# Shaping a helical minibinder for a rubrerythrin domain protein

How can a pair of helices hold a surface that is part helix and part loop, with charged and oily side chains close together? Burying the oily groups is favorable, but any charge or backbone group covered along the way gives up water and needs a new partner. That is the problem posed by this site on a rubrerythrin diiron-binding domain-containing protein from an Anaerolineae bacterium.

Target sequence: MELGTFGAILRFALDWEAQVATFYEQAARGSWSEEFRELARGARKRLERLERARREGIAEMILEPIVGLQSDPYWIDTVPHEEELGLLRQALSVEEKGQRFYREAGSKLPIREVARLFEQLAEDNGTRAERVRHLIGGVDPCGKS

Starting binder, 87 residues: SVEERIREYKRIIARLDAELKELLKEYKTLRKELAAAKREGRTEEARRLKAKVKAVYAEIKRLNKEIDKYMKALYKAERELARLRRQ

Here is the predicted structure of the unmutated complex.
Amino acid sequence: MELGTFGAILRFALDWEAQVATFYEQAARGSWSEEFRELARGARKRLERLERARREGIAEMILEPIVGLQSDPYWIDTVPHEEELGLLRQALSVEEKGQRFYREAGSKLPIREVARLFEQLAEDNGTRAERVRHLIGGVDPCGKS
Amino acid sequence: SVEERIREYKRIIARLDAELKELLKEYKTLRKELAAAKREGRTEEARRLKAKVKAVYAEIKRLNKEIDKYMKALYKAERELARLRRQ
């Protein structure tokens, strides 16, 4: 589906972060439960930041149409993989998709404060992805670089 | 069916989005006309334009809330469909 307005972009991002938080909360049952709980808490803080940005700028932010942004490439499966390595790979995919979304969406936003927020969220997705990569390295004893 | 609801929500959102984009164009035009009327001292015209700007802005806000409602419903239905397909 096309995300053709600022309001549509923010609604997608809000739903996306809620799904990510739910994913990590459900995934926090095994060897990585504390790490996944921390990632879930981070996603809920990101959700709250987006809610604030929406409320504070909605009147000015909805005046500009957006072109060339689709939601379909960023769809995530929120059912945690049953196998630990598969779960970590799923988490990595989630964070990489988030990074790409926030970079692409941020580049199209006409409002500096919200574009900056999206850039920060994309950088945070990068940091979160690196944390997951380190966990993957820990369960792959043949984890050659 | 859930699939029929998803298609209907997408259709509704597309129609509302097109309407919103037209209102945004009208809003920008009226804002430009209001600014010109103020600069040129056309007080009666400025008063009428200000009322129009306020009315169009209120409709833009209403339409944004309606689009948000249908997008939430759409995402809920899409999650339901994904769940059903796993069963």

All structures and effects described here come from a structural model, so they are plausible predictions that no experiment has checked. Each trial modifies the best design so far, called the reference, and is compared with it.

## 1. K to I at position 28

This substitution in the binder's first helix is predicted to impair binding. K28 only grazes target E64, but isoleucine removes any attraction to that acid, which may matter. The variant cannot be placed reliably on the target, so its contacts are unknown.

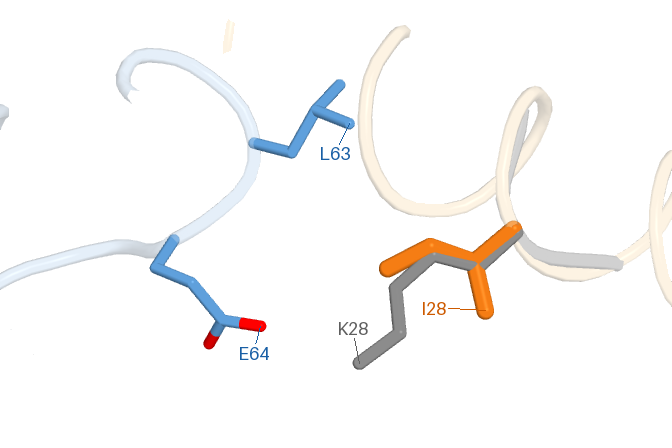
K to I at position 28, overlaid on the reference pose near L63 and E64, with the old side chain gray, the new one orange and target residues blue. Dashes in these pictures mark polar contacts in a single prediction; only those that persist from model to model count as bonds in the text.

## 2. Y to K at position 57

In the variant with lysine at 57, the predicted interaction is weakened. Y57, in the second helix, rests against target A59. A flexible, charged chain is probably a poor replacement for a broad ring there, and the modelled pose becomes uncertain.

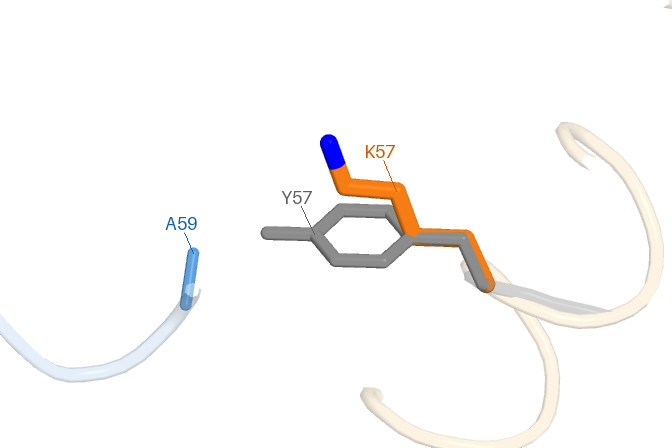
Y to K at position 57, overlaid on the reference pose near target A59.

## 3. Y to T at position 57

The threonine variant should bind less tightly than the reference, and it too lacks a dependable pose. Threonine keeps a hydroxyl but has little reach. With lysine, it suggests that the contact with target A59 benefits from the ring.

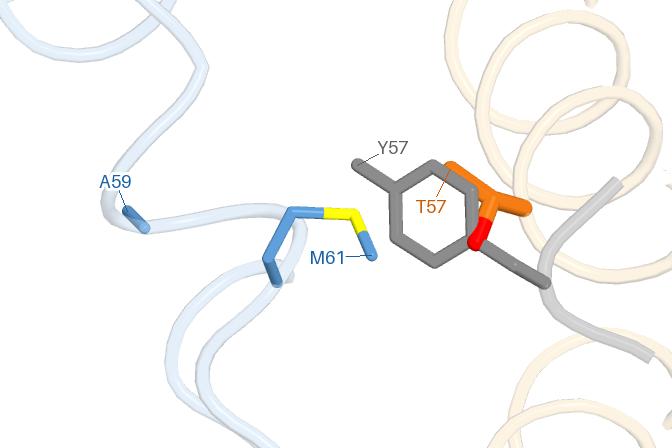
Y to T at position 57, with target A59 and M61.

## 4. M to Y at position 71 and R to N at position 79

When both substitutions enter the second helix, the modelled complex is weaker, with no clear arrangement. M71 lies against target A8 and R11, where a rigid ring may fit poorly. R79 forms a salt bridge with target D15 and touches Q19, and neutral asparagine cannot supply that charge. Either change could be responsible.

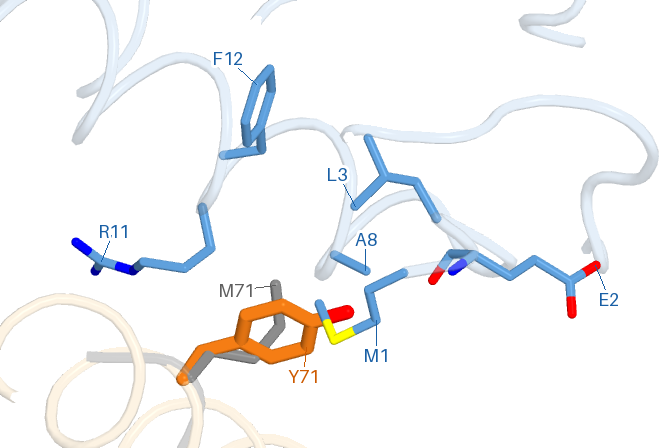
M to Y at position 71, overlaid on the reference pose near target M1, A8, R11 and F12.

## 5. L to E at position 24 and Y to F at position 57

This pair is predicted to impair binding severely and leaves the pose unresolved. Glutamate puts a charge where L24, in the first helix, meets the oily target L63. Phenylalanine keeps the ring that lies on target A59 but loses its hydroxyl. The charge looks the harsher change, though neither is tested alone.

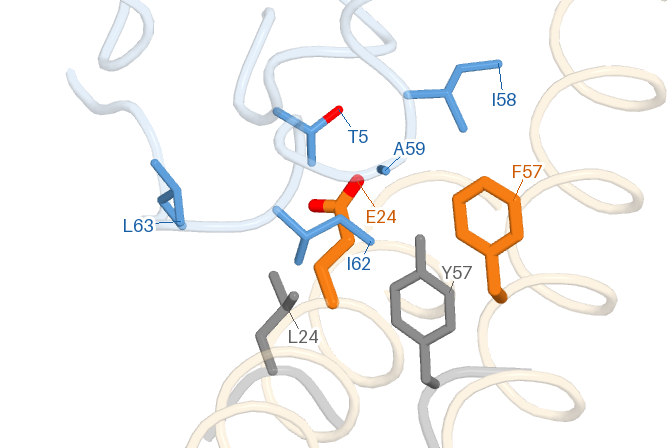
L to E at position 24 and Y to F at position 57, with target A59, I62 and L63.

## 6. N to L at position 64 and K to E at position 72

In this second-helix double variant, the computed interaction is greatly weakened. N64 just brushes target I62, while K72 lies against target R11 despite their like charges. Glutamate might seem the natural partner for that arginine. The old contacts do not explain the loss, and no trustworthy new pose emerges.

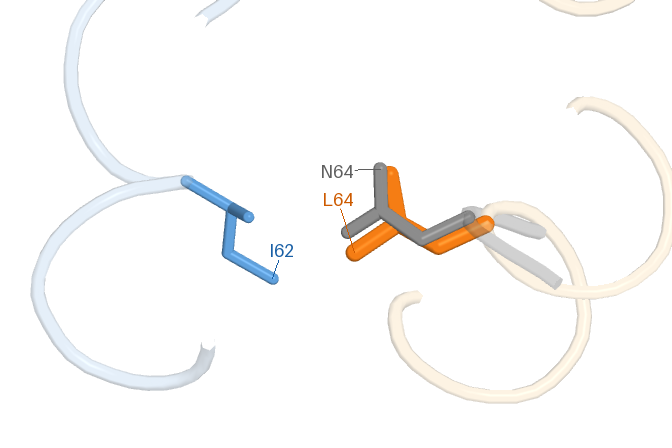
N to L at position 64, overlaid on the reference pose near target I62.

## 7. R to Q at position 79

The glutamine variant should bind less tightly than the reference. Its placement is uncertain, but glutamine cannot reproduce the salt bridge to target D15. With position 79 now changed alone, the positive charge looks valuable.

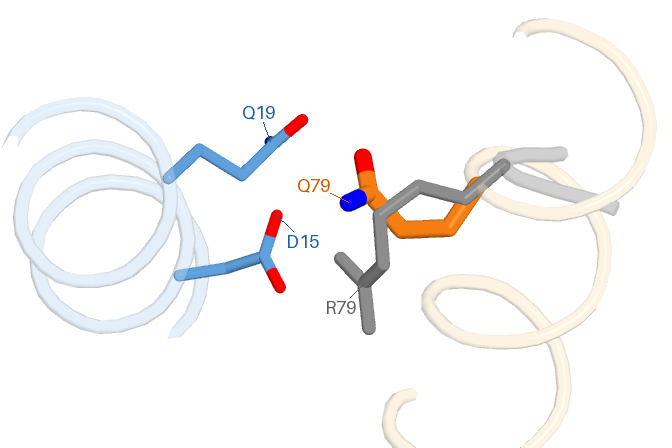
R to Q at position 79, overlaid on the reference pose near target D15 and Q19.

## 8. L to S at position 24

When serine is introduced, the predicted complex is weaker and its geometry unsettled. Small, polar serine probably cannot cover target L63 as leucine does. This agrees with the glutamate-containing variant: position 24 seems to need nonpolar bulk.

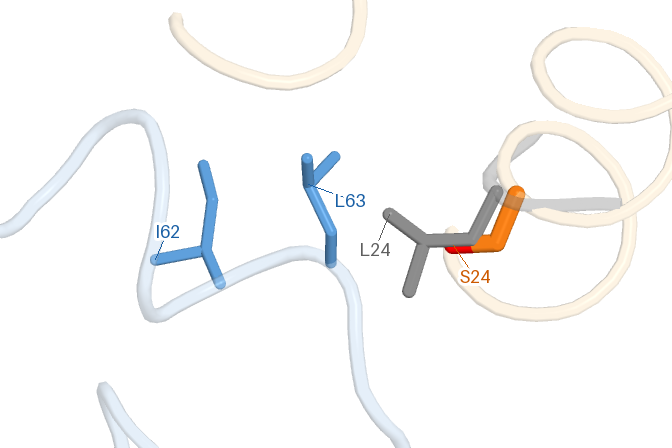
L to S at position 24, overlaid on the reference pose near target I62 and L63.

## 9. D to W at position 68

This substitution is predicted to impair binding sharply, leaving no credible pose. D68, in the second helix, forms a salt bridge with target R11. Tryptophan removes the charge and adds considerable bulk, and either could disrupt the fit.

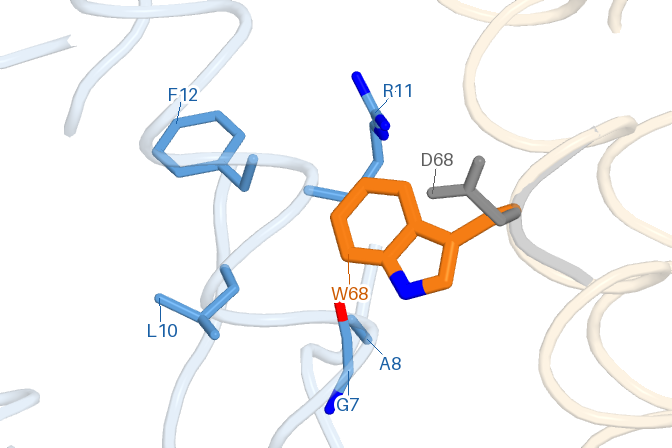
D to W at position 68, overlaid on the reference pose near target G7, A8, R11 and F12.

## 10. Y to L at position 75

In the variant with leucine at 75, the predicted interaction is strengthened. Both side chains reach from the second helix to target R11, F12 and D15, so the contacts alone do not explain the gain. The smaller leucine may simply settle more easily against F12. This variant becomes the reference.

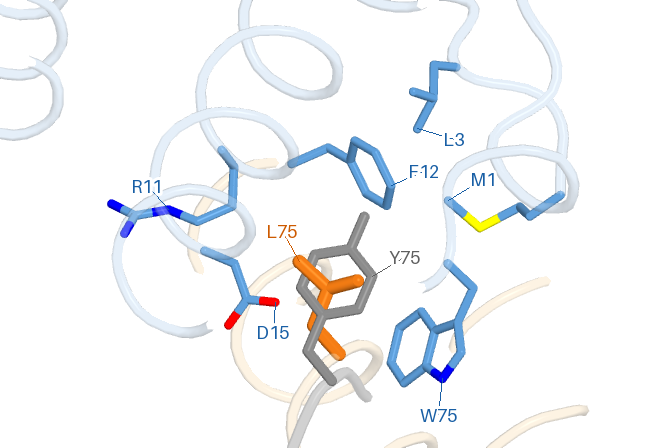
Y to L at position 75, with target R11, F12, D15 and W75.

## 11. L to Y at position 24 and A to R at position 82

This double variant should bind more tightly than the reference. L24 now only skims target L63 and P65, whereas Y24 sits against L63. Near the end of the second helix, A82 has no lasting contact, while R82 reaches target W75 and forms a salt bridge with target D72. Either could contribute, and both are carried forward.

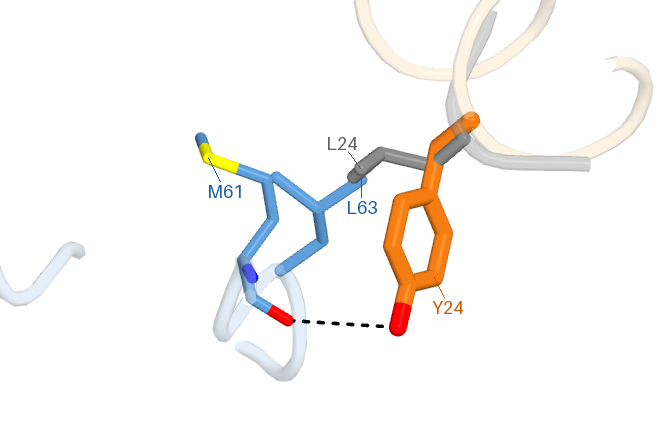
L to Y at position 24, with the old binder overlaid on the new pose near target M61 and L63.

## 12. I to G at position 60

When glycine is introduced into the second helix, the modelled complex is tighter. I60 touches target I62 in the starting design but has no stable partner in the current reference, and G60 only grazes target E60 and L63.

The gains appear nearby: binder Y57 and N64 hydrogen-bond to the backbone of target M61 and E60, respectively, and binder K61 meets M61. Removing the side chain probably lets this stretch of the target come closer, outweighing glycine's usual cost to a helix. G60 is kept.

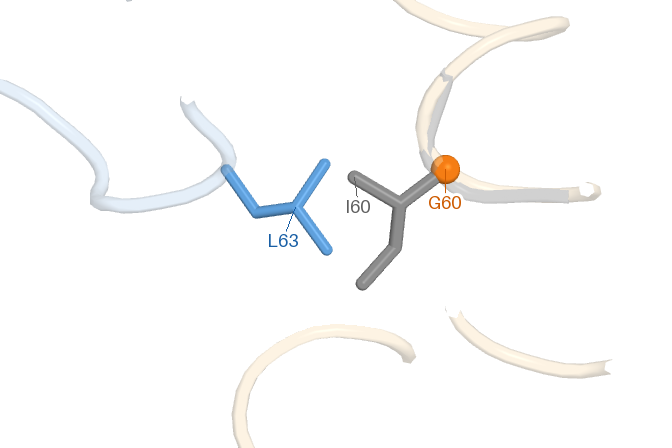
I to G at position 60, with the old binder overlaid on the new pose near target L63.

## 13. N to L at position 64

Made alone, this substitution leaves predicted binding about the same. N64 hydrogen-bonds to the backbone of target E60 and I62. Leucine gives up those bonds and lies against target T5, E60 and L63, while binder K65 loses touch with E60. The new packing apparently offsets the losses, and the reference keeps N64.

This casts suspicion on K to E at position 72 in trial 6, although the binder has changed since then.

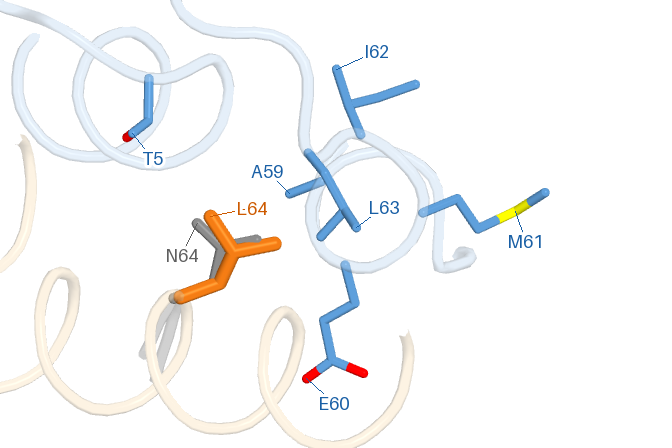
N to L at position 64, with target T5, E60, I62 and L63.

## 14. K to E at position 61 and L to I at position 75

In this double variant, the predicted interaction is much weaker and the pose indeterminate. K61 lies on target M61, and glutamate there could be repelled by the adjacent target E60. L75 meets target R11, F12, D15 and W75, where isoleucine, which branches closer to the backbone, may fit poorly. The two effects cannot be separated.

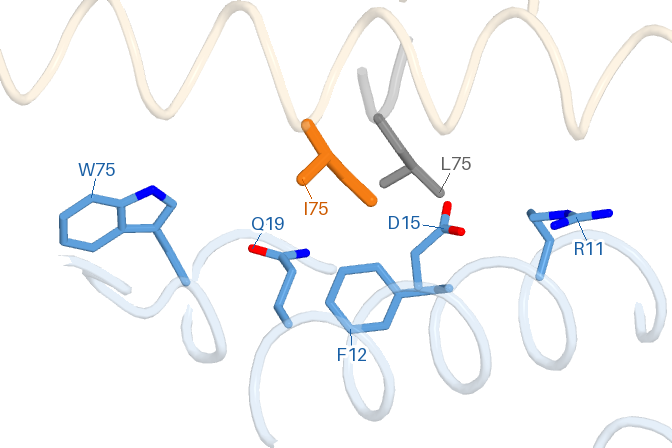
L to I at position 75, with target R11, F12, D15 and W75.

## 15. D to Y at position 17

The tyrosine variant should bind more tightly than the reference. D17, in the first helix, makes only glancing contact with target G4 and T5. Y17 lies across target E2, G4 and T5 and hydrogen-bonds to the backbone of E2 and G4. A ring with a polar tip seems well suited to this loop.

Elsewhere, binder K61 gains target E60 and binder R79 gains target W75, while binder M71 loses target A8. Y17 joins the reference.

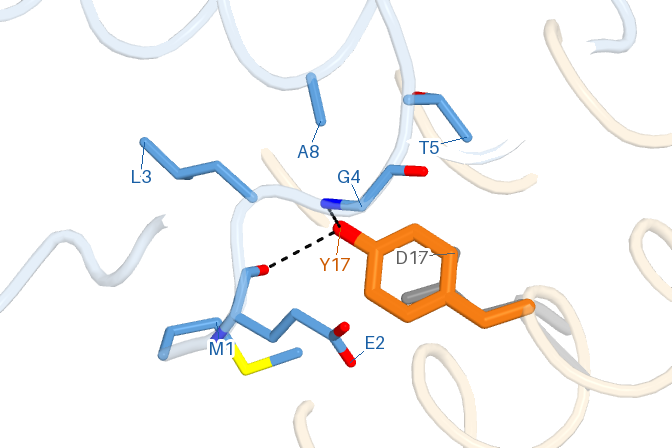
D to Y at position 17, with target E2, G4 and T5.

## 16. G to D at position 60

When aspartate is introduced, the computed complex is far weaker, with no reliable pose. It puts a side chain back beside target L63 and brings a negative charge near target E60. Since isoleucine also fares worse than glycine, crowding is a plausible cause, perhaps compounded by repulsion. G60 stays.

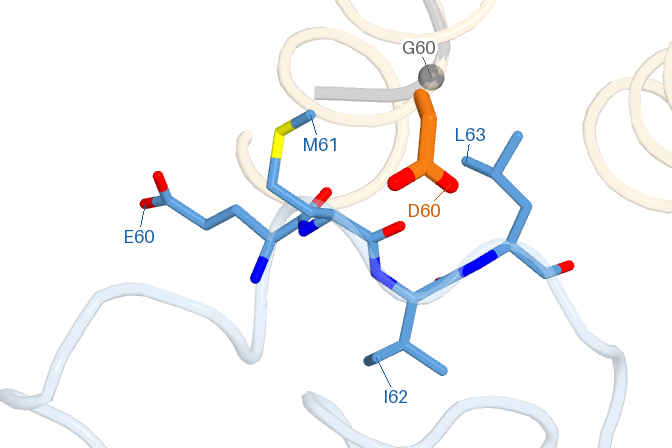
G to D at position 60, overlaid on the reference pose near target E60, M61, I62 and L63.

## What this target wants from a binder

The best design comes from trial 15 and carries Y17, Y24, G60, L75 and R82. It is predicted to bind far better than the starting design, with a confidently modelled interface.

Final binder: SVEERIREYKRIIARLYAELKELYKEYKTLRKELAAAKREGRTEEARRLKAKVKAVYAEGKRLNKEIDKYMKALLKAERELRRLRRQ

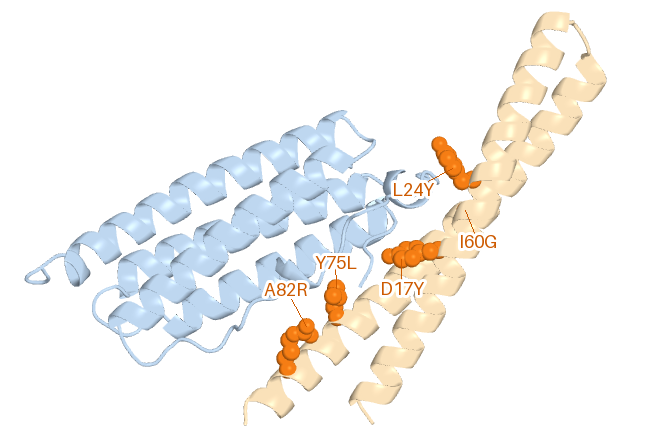
The final complex, with the target pale blue, the binder pale orange and side chains that differ from the start as orange spheres.

Along the target's loops, the predictions favor aromatic binder residues: Y17 against the backbone of E2 and G4, Y24 over L63, E64 and P65, and Y57 on M61 and L63. They also favor leaving room with glycine at binder position 60. Position 64 accepts either hydrogen-bonding asparagine or nonpolar leucine.

Against the target's helix, they favor binder L75 on F12, flanked by complementary charges: binder D68 for target R11 and binder R79 for target D15. Binder R86 pairs with target D77 but is never varied. Binder R82 rests on target W75 in the final model, without its earlier salt bridge, and its benefit cannot be separated from that of Y24.

The predictions argue against giving up the salt bridges at binder positions 68 and 79, placing serine at 24, trading Y57 for lysine or threonine, trading K28 for isoleucine, or filling position 60 with isoleucine or aspartate. Glutamate at 24, 61 or 72 also deserves caution, though each appears only alongside another substitution.